How does a small helical protein hold a surface that mixes charged arginines, small alanines, leucines and polar loops? It must cover the nonpolar patches while finding partners for the polar groups it takes out of water. That is the problem at this site on a probable molybdenum cofactor guanylyltransferase from Salinigranum.

Target sequence: MKADTGRAGIVLAGGRSTRFADGDKALAPLGGRPLLTRAVEAVSPVVDEVIVSCRADQRPAFESALAGESVSFVVDPIDGLGPVAGLRTALRETERLTAVVTACDLPLVPSAFLGHLLDRVEQSTTAGVVIRTGGRTQPFPTAVNVRAAAAAATEALDTGGNLRDVVESLAPVVIPERHVAATVGIERLLDVDTRADLARAEEILARGAPRGPADELPPGDGGMRPNSRRS

Starting minibinder: MSEEEEEKELKRKLLKKLNNIKGMILEGIETGLNDKEAKDIAKKLKQIAEENPQFKEIIIEEVKKFMEKVDKNSEVYKLLKKFVEEMEK

Predicted complex (target, then binder):
Amino acid sequence: MKADTGRAGIVLAGGRSTRFADGDKALAPLGGRPLLTRAVEAVSPVVDEVIVSCRADQRPAFESALAGESVSFVVDPIDGLGPVAGLRTALRETERLTAVVTACDLPLVPSAFLGHLLDRVEQSTTAGVVIRTGGRTQPFPTAVNVRAAAAAATEALDTGGNLRDVVESLAPVVIPERHVAATVGIERLLDVDTRADLARAEEILARGAPRGPADELPPGDGGMRPNSRRS
Amino acid sequence: MSEEEEEKELKRKLLKKLNNIKGMILEGIETGLNDKEAKDIAKKLKQIAEENPQFKEIIIEEVKKFMEKVDKNSEVYKLLKKFVEEMEK
Repeated sequence: MKADTGRAGIVLAGGRSTRFADGDKALAPLGGRPLLTRAVEAVSPVVDEVIVSCRADQRPAFESALAGESVSFVVDPIDGLGPVAGLRTALRETERLTAVVTACDLPLVPSAFLGHLLDRVEQSTTAGVVIRTGGRTQPFPTAVNVRAAAAAATEALDTGGNLRDVVESLAPVVIPERHVAATVGIERLLDVDTRADLARAEEILARGAPRGPADELPPGDGGMRPNSRRS
Repeated sequence: MSEEEEEKELKRKLLKKLNNIKGMILEGIETGLNDKEAKDIAKKLKQIAEENPQFKEIIIEEVKKFMEKVDKNSEVYKLLKKFVEEMEK
């Protein structure tokens, strides 16, 4: 554990959901808890500050869902500008040097993996670290230099670029699929978009989920294990 | 891949890294560049130069272009000028 990490965690939750039965996908339960809550809990142990980016209409419900968490909320300055605008706003909210960026539709990503991405960007001359899965660079999860990523997001807004364009412009270190598979397991990077995906996430959680905060074992330091403050 | 093609790819990657440094500086001017950020930028520039000795003159040329875009009285300008002077020694 570092005394001063200079790290932010950014959870992008302001995308428009397709219908997910009964409302906003970010609030859909997985193992009895909202996807949003799980994303925040994954990021929190490895950063000094958590920022949730959302639309104005989502904020009251998200504040309620996260009432027990120490988070800051940012709302896009102009509704409907899309996820690059949300990212830029969040990046400009923090004074930290580096950030890990994720989304609430990745509810199974381990904290230790997010910490690993942060370690890699801090040791790199590039401004980003990304993963490659399914033959493609994924925009999330990613770790970035905050200033460089904010500049990249500004450029993308000016040119009509998307999130992938932002992260690729950072000359990122690319963590290849085989490394992800060997360390984290591809199933932990499941992207929840449909009811079938959510059911799959429930199955994965039931097989390997901790029984609760007290069940998480604090092994000796030096591994991929996140800080055990939550126990 | 030929030696020429490998060198072109290395140069392309270098220019992206230098553009990221430019982005850090310009974004920091807008929001206030603190001492920790300035030290990080200096460290990254030094590492980029050490990793790419074959492109020394290109690095100097690009950093001088950054200098043309910033206030000559700024702390950022002083940082970049010191870097160029060390590189030209």

All structures and binding outcomes here are computed, not measured.

On the binder's first helix, Asn20, Met24 and Glu27 face a target surface that includes Leu170, Arg147 and Arg92. Its second helix runs from target Leu97 to target Thr125. Each candidate carries mutations made to the template, the best binder so far.

Would you expect Lys44→Phe/Ile48→Glu/Glu51→Gln to destabilise the complex?

Prediction: Yes, likely severely. In the template, Lys44 hydrogen-bonds to the backbone of target Ser124, while Ile48 and Glu51 meet target Thr125. The candidate cannot be placed reliably on the target, perhaps because its hold on that loop changes so much at once.

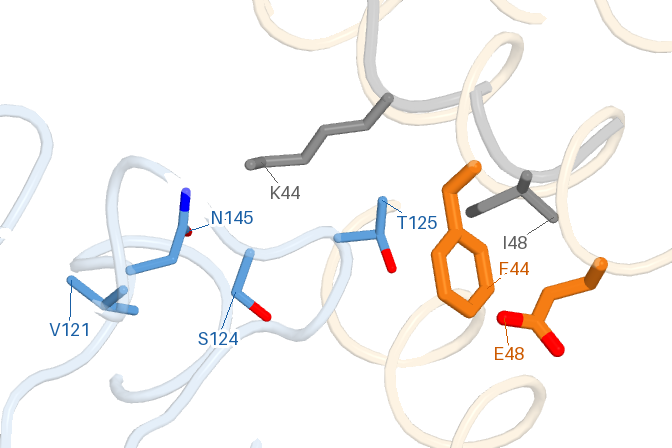
Lys44→Phe/Ile48→Glu near target Ser124 and Thr125, with old side chains gray, new ones orange and target residues blue. In every panel, a dashed line is a polar contact in that particular model; the discussion ignores those that don't recur across predictions.

Should you expect Gln47→Met to boost binding?

Prediction: Yes, a large boost is likely, and this becomes the template. Both side chains rest against target Thr125, and binder Lys17 now adds packing there. Methionine may suit threonine's methyl group better, though the contacts change little for so large a gain.

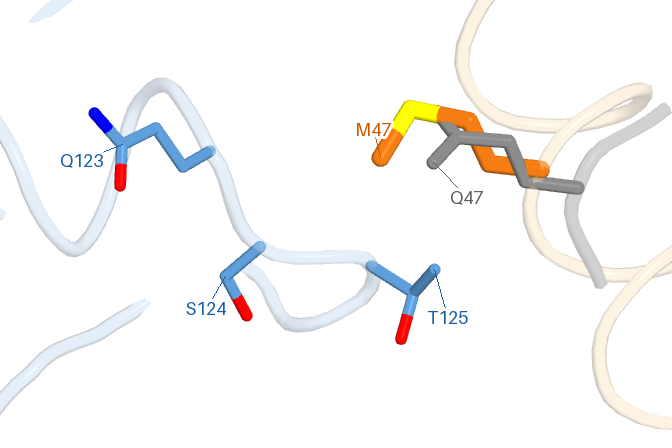
Gln47→Met beside target Gln123, Ser124 and Thr125.

How is binding affected by Lys17→Tyr/Glu27→Gln/Glu51→Asp?

Prediction: Very negatively. The template's Lys17 and Glu51 hydrogen-bond to target Thr125, and its Glu27 forms a salt bridge with target Arg92. No convincing complex emerges, possibly because polar links at both ends of the site are disturbed.

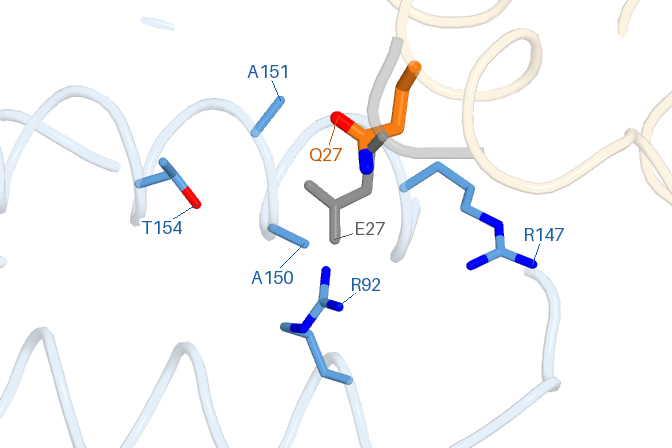
Glu27→Gln with target Arg92, Arg147 and Ala150.

Would Thr31→Phe/Asp40→Gln/Lys44→Leu tighten or loosen the grip on the target?

Prediction: Tighten it, and all three mutations are carried forward. Phe31 trades threonine's hydrogen bond to target Arg147 for packing against target Arg92. Where Asp40 only grazes the target, Gln40 lies against its Leu97 and hydrogen-bonds to its Asn145. These gains seem to outweigh losing the bond from Lys44 to target Ser124 and a salt bridge from binder Glu30 to Arg92.

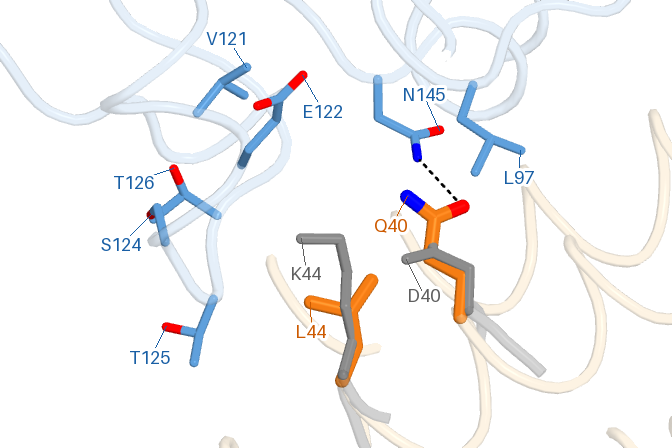
Asp40→Gln/Lys44→Leu near target Leu97, Ser124, Thr125 and Asn145.

Would you expect Lys36→Ala/Glu37→Gln/Ile48→Met to destabilise the complex?

Prediction: Yes, greatly. The template's Lys36 and Glu37 cover target Leu97, Glu37 pairs with target Arg147, and Ile48 meets target Thr125. Less cover for Leu97 could contribute, but the candidate's position is too uncertain to tell.

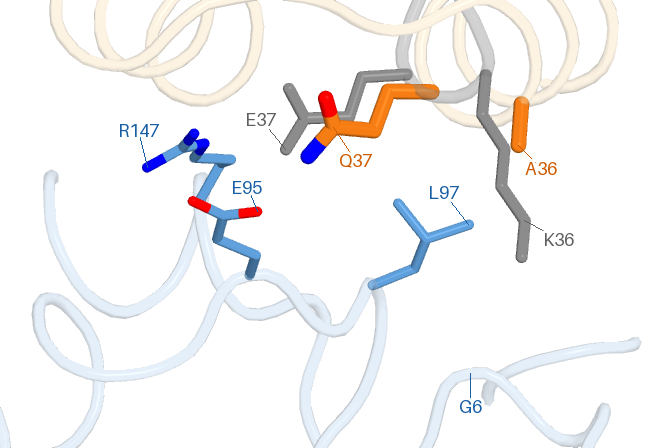
Lys36→Ala/Glu37→Gln, overlaid on the template's pose, near target Leu97 and Arg147.

Should you expect Met24→His/Gly32→Asp/Ile48→Leu to boost binding?

Prediction: No, expect a steep decline, with no dependable bound arrangement. Binder Met24 sits against target Asn145, Arg147 and Ala148, and the backbone of binder Gly32 hydrogen-bonds to that arginine. A polar ring may fit the patch poorly, aspartate may strain the loop, or leucine may meet target Thr125 differently.

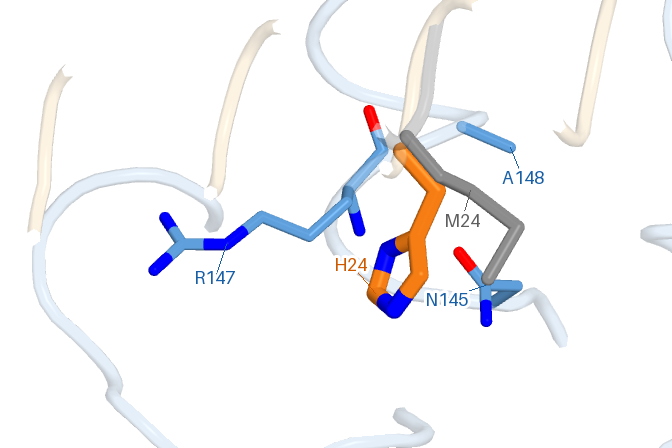
Met24→His, overlaid on the template's pose, with target Asn145, Arg147 and Ala148.

How is binding affected by Met47→Gln?

Prediction: It isn't, really, so the template keeps Met47. Either residue contacts target Thr125. This reversal fails to undo the earlier large gain, suggesting that methionine's value depends on the rest of the binder; the contacts do not show why.

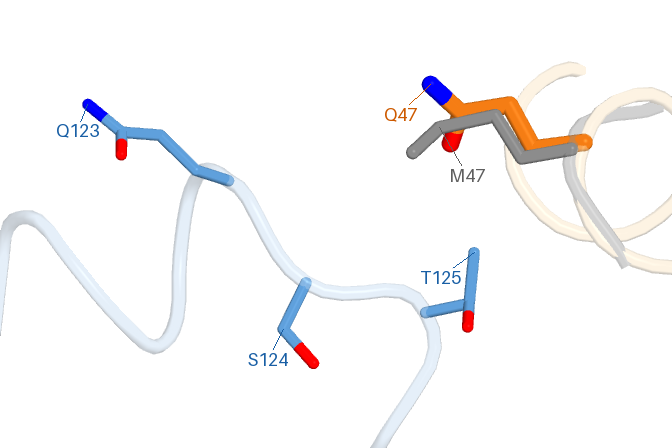
Met47→Gln beside target Gln123, Ser124 and Thr125.

Would Asn19→Val/Asn20→Ile/Met47→Glu tighten or loosen the grip?

Prediction: Loosen it greatly, leaving no trustworthy placement. Binder Asn19 only skims target Glu155, but Asn20 nestles against target Ala127 and Leu170 and hydrogen-bonds to the latter's backbone. Isoleucine's side chain cannot make that bond, a plausible cost, as is the new charge near target Thr125.

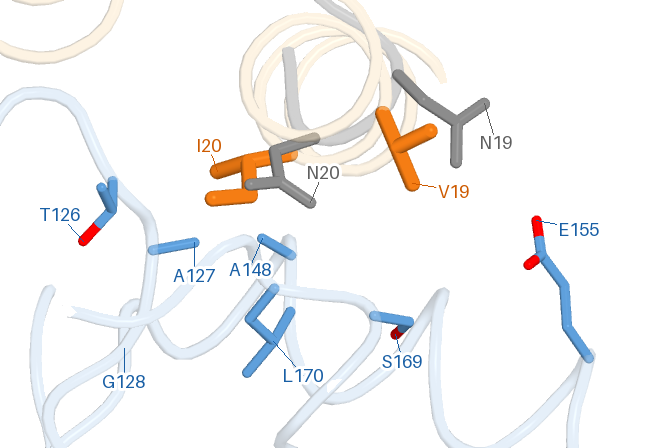
Asn19→Val/Asn20→Ile, overlaid on the template's pose, near target Ala127, Glu155 and Leu170.

Would you expect Lys17→Ser/Phe31→Trp/Ile48→Ala to destabilise the complex?

Prediction: Yes, likely by a wide margin. Trp31 still leans on target Arg92. Ser17, however, loses lysine's hydrogen bond and scarcely reaches target Thr125, Ala48 leaves that threonine, and binder Glu27 slips off target Ala151. The shorter side chains probably leave Thr125 poorly enclosed.

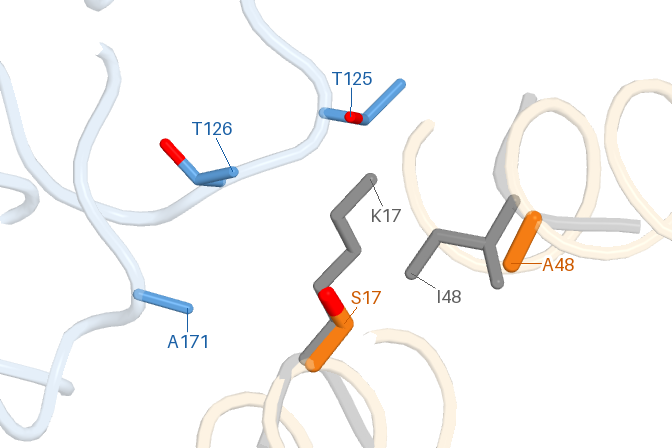
Lys17→Ser/Ile48→Ala with target Thr125, Thr126 and Ala171.

Should you expect Glu37→Leu to boost binding?

Prediction: No, expect no real change, and the template stays. Leu37 gives up contact with target Leu97 and replaces the salt bridge to target Arg147 with packing. Binder Gly32 and Gln40 also lose hydrogen bonds. Nonpolar contact along the arginine may compensate.

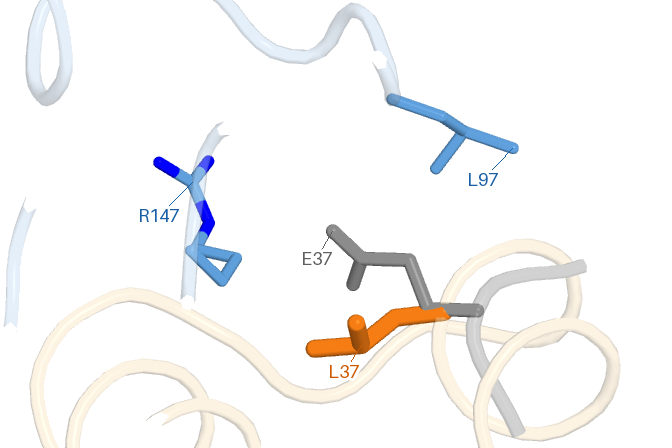
Glu37→Leu with target Leu97 and Arg147.

How is binding affected by Lys13→Leu/Glu57→Asp/Glu75→Leu?

Prediction: Positively, making this the template. Leu13, on the first helix, just brushes target Ala171, where lysine has no lasting contact. Positions 57 and 75, on the binder's third and fourth helices, stay off the interface. The contacts do not explain the gain.

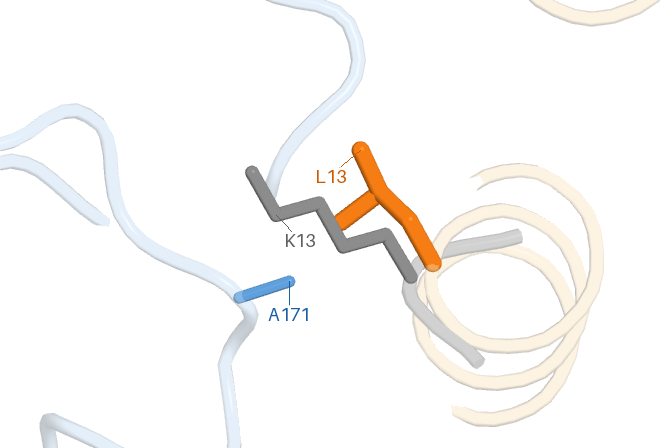
Lys13→Leu near target Ala171.

Would Glu27→Ile/Gly28→Tyr/Phe31→Glu tighten or loosen the grip?

Prediction: Loosen it. Ile27 still touches target Arg147 and Ala151 but loses the salt bridge to target Arg92, which Glu31 takes over. Tyr28 finds no steady partner, and binder Glu37 loses packing against Arg147. Relocating the charge apparently fails to replace the glutamate and aromatic ring together.

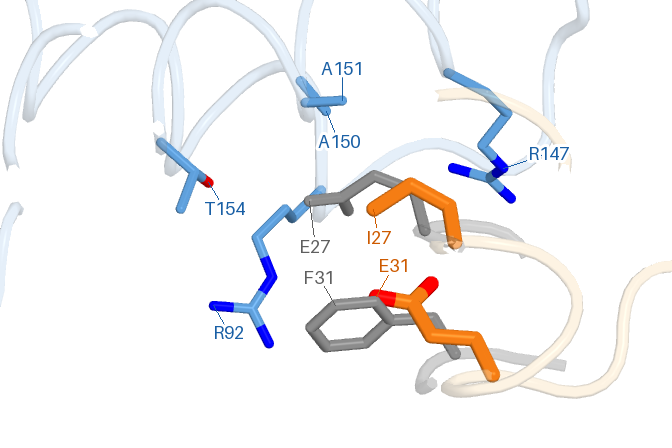
Glu27→Ile/Phe31→Glu near target Arg92, Arg147 and Ala151.

Would you expect Met24→Val/Glu27→Gln/Leu44→Gln to destabilise the complex?

Prediction: Yes, sharply, and no credible docking remains. Valine may be too short for methionine's patch around target Ala148, and Gln27 lacks the charge to pair with target Arg92. Binder Leu44 has little contact to lose, though the effects cannot be separated.

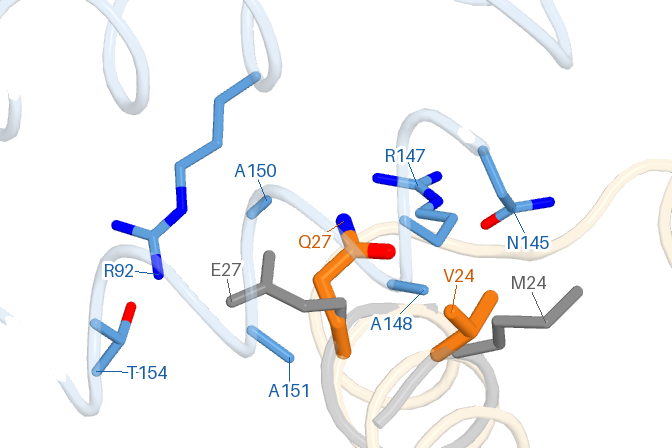
Met24→Val/Glu27→Gln, overlaid on the template's pose, near target Arg92, Arg147 and Ala148.

Should you expect Gln40→Gly to boost binding?

Prediction: No, expect a decline. Glycine loses the packing against target Leu97 and the hydrogen bond to target Asn145, and may weaken the helix. Binder Leu44 gains packing against target Thr125, while binder Glu37 loses it against target Arg147. This lone mutation suggests Gln40 contributes in itself.

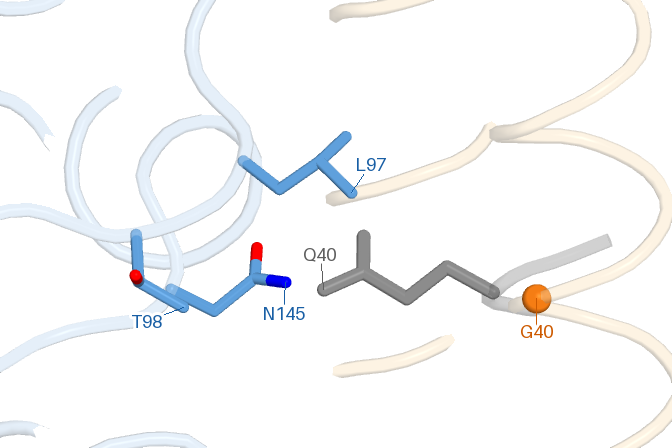
Gln40→Gly with target Leu97, Thr98 and Asn145.

How is binding affected by Asn20→Tyr/Glu37→Asp/Glu51→Trp?

Prediction: Very negatively, with the binder's location left unresolved. Bulky rings replace the side chains that hydrogen-bond to target Leu170 and Thr125, and the acid facing target Arg147 is shortened. Crowding and lost reach are both possible causes.

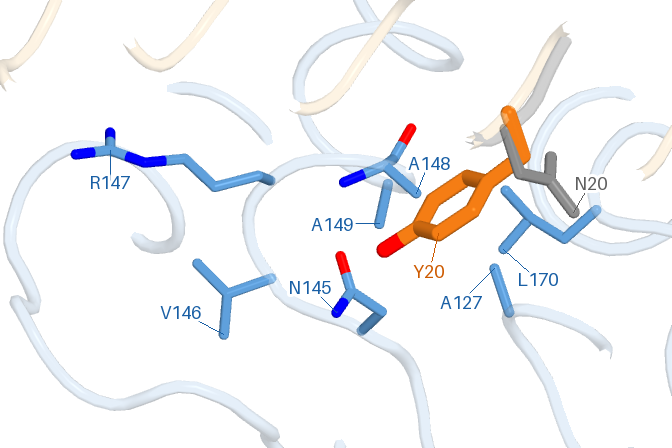
Asn20→Tyr, overlaid on the template's pose, among target Ala127, Ala148 and Leu170.

Would Glu37→Gln tighten or loosen the grip?

Prediction: Neither, likely, so Glu37 stays. Glutamine loses the salt bridge but still lies against target Leu97 and Arg147. The charge seems dispensable, and this mutation alone probably does not explain the earlier loss with Lys36→Ala/Glu37→Gln/Ile48→Met.

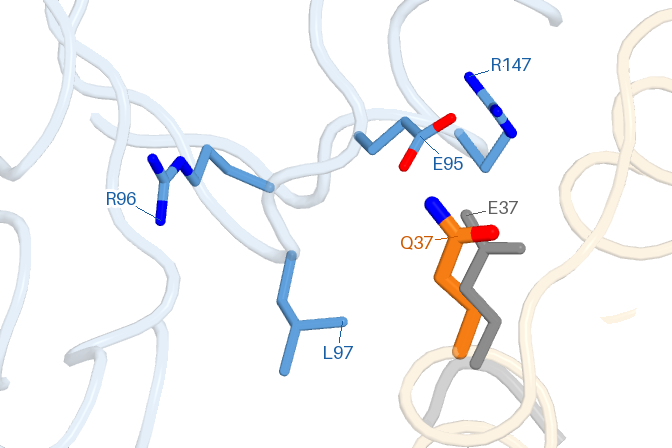
Glu37→Gln beside target Leu97 and Arg147.

Would you expect Glu37→Ser to destabilise the complex?

Prediction: Yes, it is likely destabilised. Serine loses target Arg147 and hardly reaches target Leu97. Since leucine and glutamine are tolerated here, enough side chain for packing appears to matter more than charge.

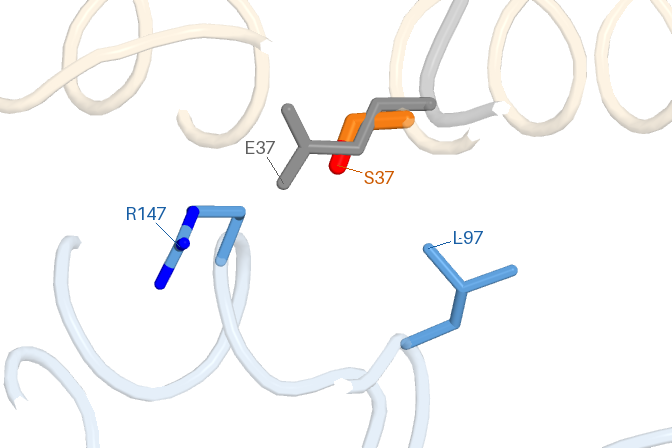
Glu37→Ser with target Leu97 and Arg147.

Should you expect Lys46→Arg to boost binding?

Prediction: No, expect no change, and the template stands. Neither residue at this second-helix position engages the target steadily, and the positive charge is preserved.

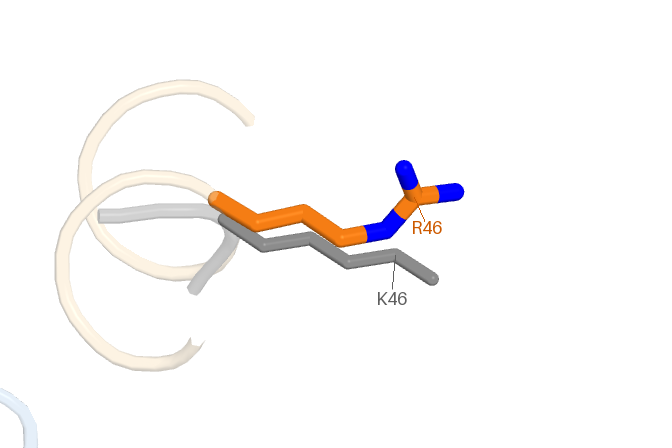
Lys46→Arg, with no target residue close enough to draw.

The best design overall carries Lys13→Leu/Thr31→Phe/Asp40→Gln/Lys44→Leu/Gln47→Met/Glu57→Asp/Glu75→Leu. It is predicted to bind far better than the start, with a confidently modelled interface.

Final sequence: MSEEEEEKELKRLLLKKLNNIKGMILEGIEFGLNDKEAKQIAKLLKMIAEENPQFKDIIIEEVKKFMEKVDKNSLVYKLLKKFVEEMEK

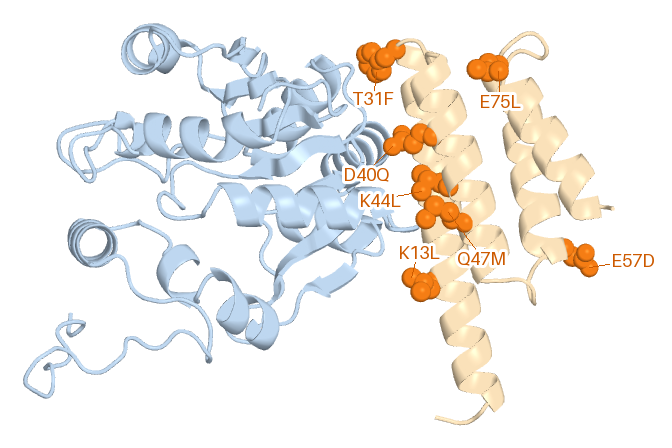
The final complex, with the target pale blue, the binder pale orange and side chains that differ from the start as orange spheres.

What does this target want? Along the binder's first helix, the predictions favor a small hydrogen-bonding residue, Asn20, at target Leu170; a long, flexible nonpolar one, Met24, over target Asn145, Arg147 and Ala148; and an acid plus an aromatic ring, Glu27 and Phe31, at target Arg92. Binder Lys16 covers target Ala171, and binder Gly32 offers its backbone to Arg147. Around target Thr125, they favor side chains that reach and enclose it: binder Lys17 and Glu51 for hydrogen bonds, Ile48 for packing, and methionine or, in the later setting, glutamine at 47. Most of these preferences rest on combined mutations and remain tentative.

Single mutations speak more directly for the binder's second helix. There the predictions favor Gln40, spanning target Leu97 and Asn145, and a residue at 37 large enough to lie against target Arg147, charged or not. They argue against cutting either side chain short and, less certainly, against shrinking the residues around Thr125, removing the charge of binder Glu27, or replacing hydrogen-bonding partners with bulky rings at binder positions 17, 20 and 51.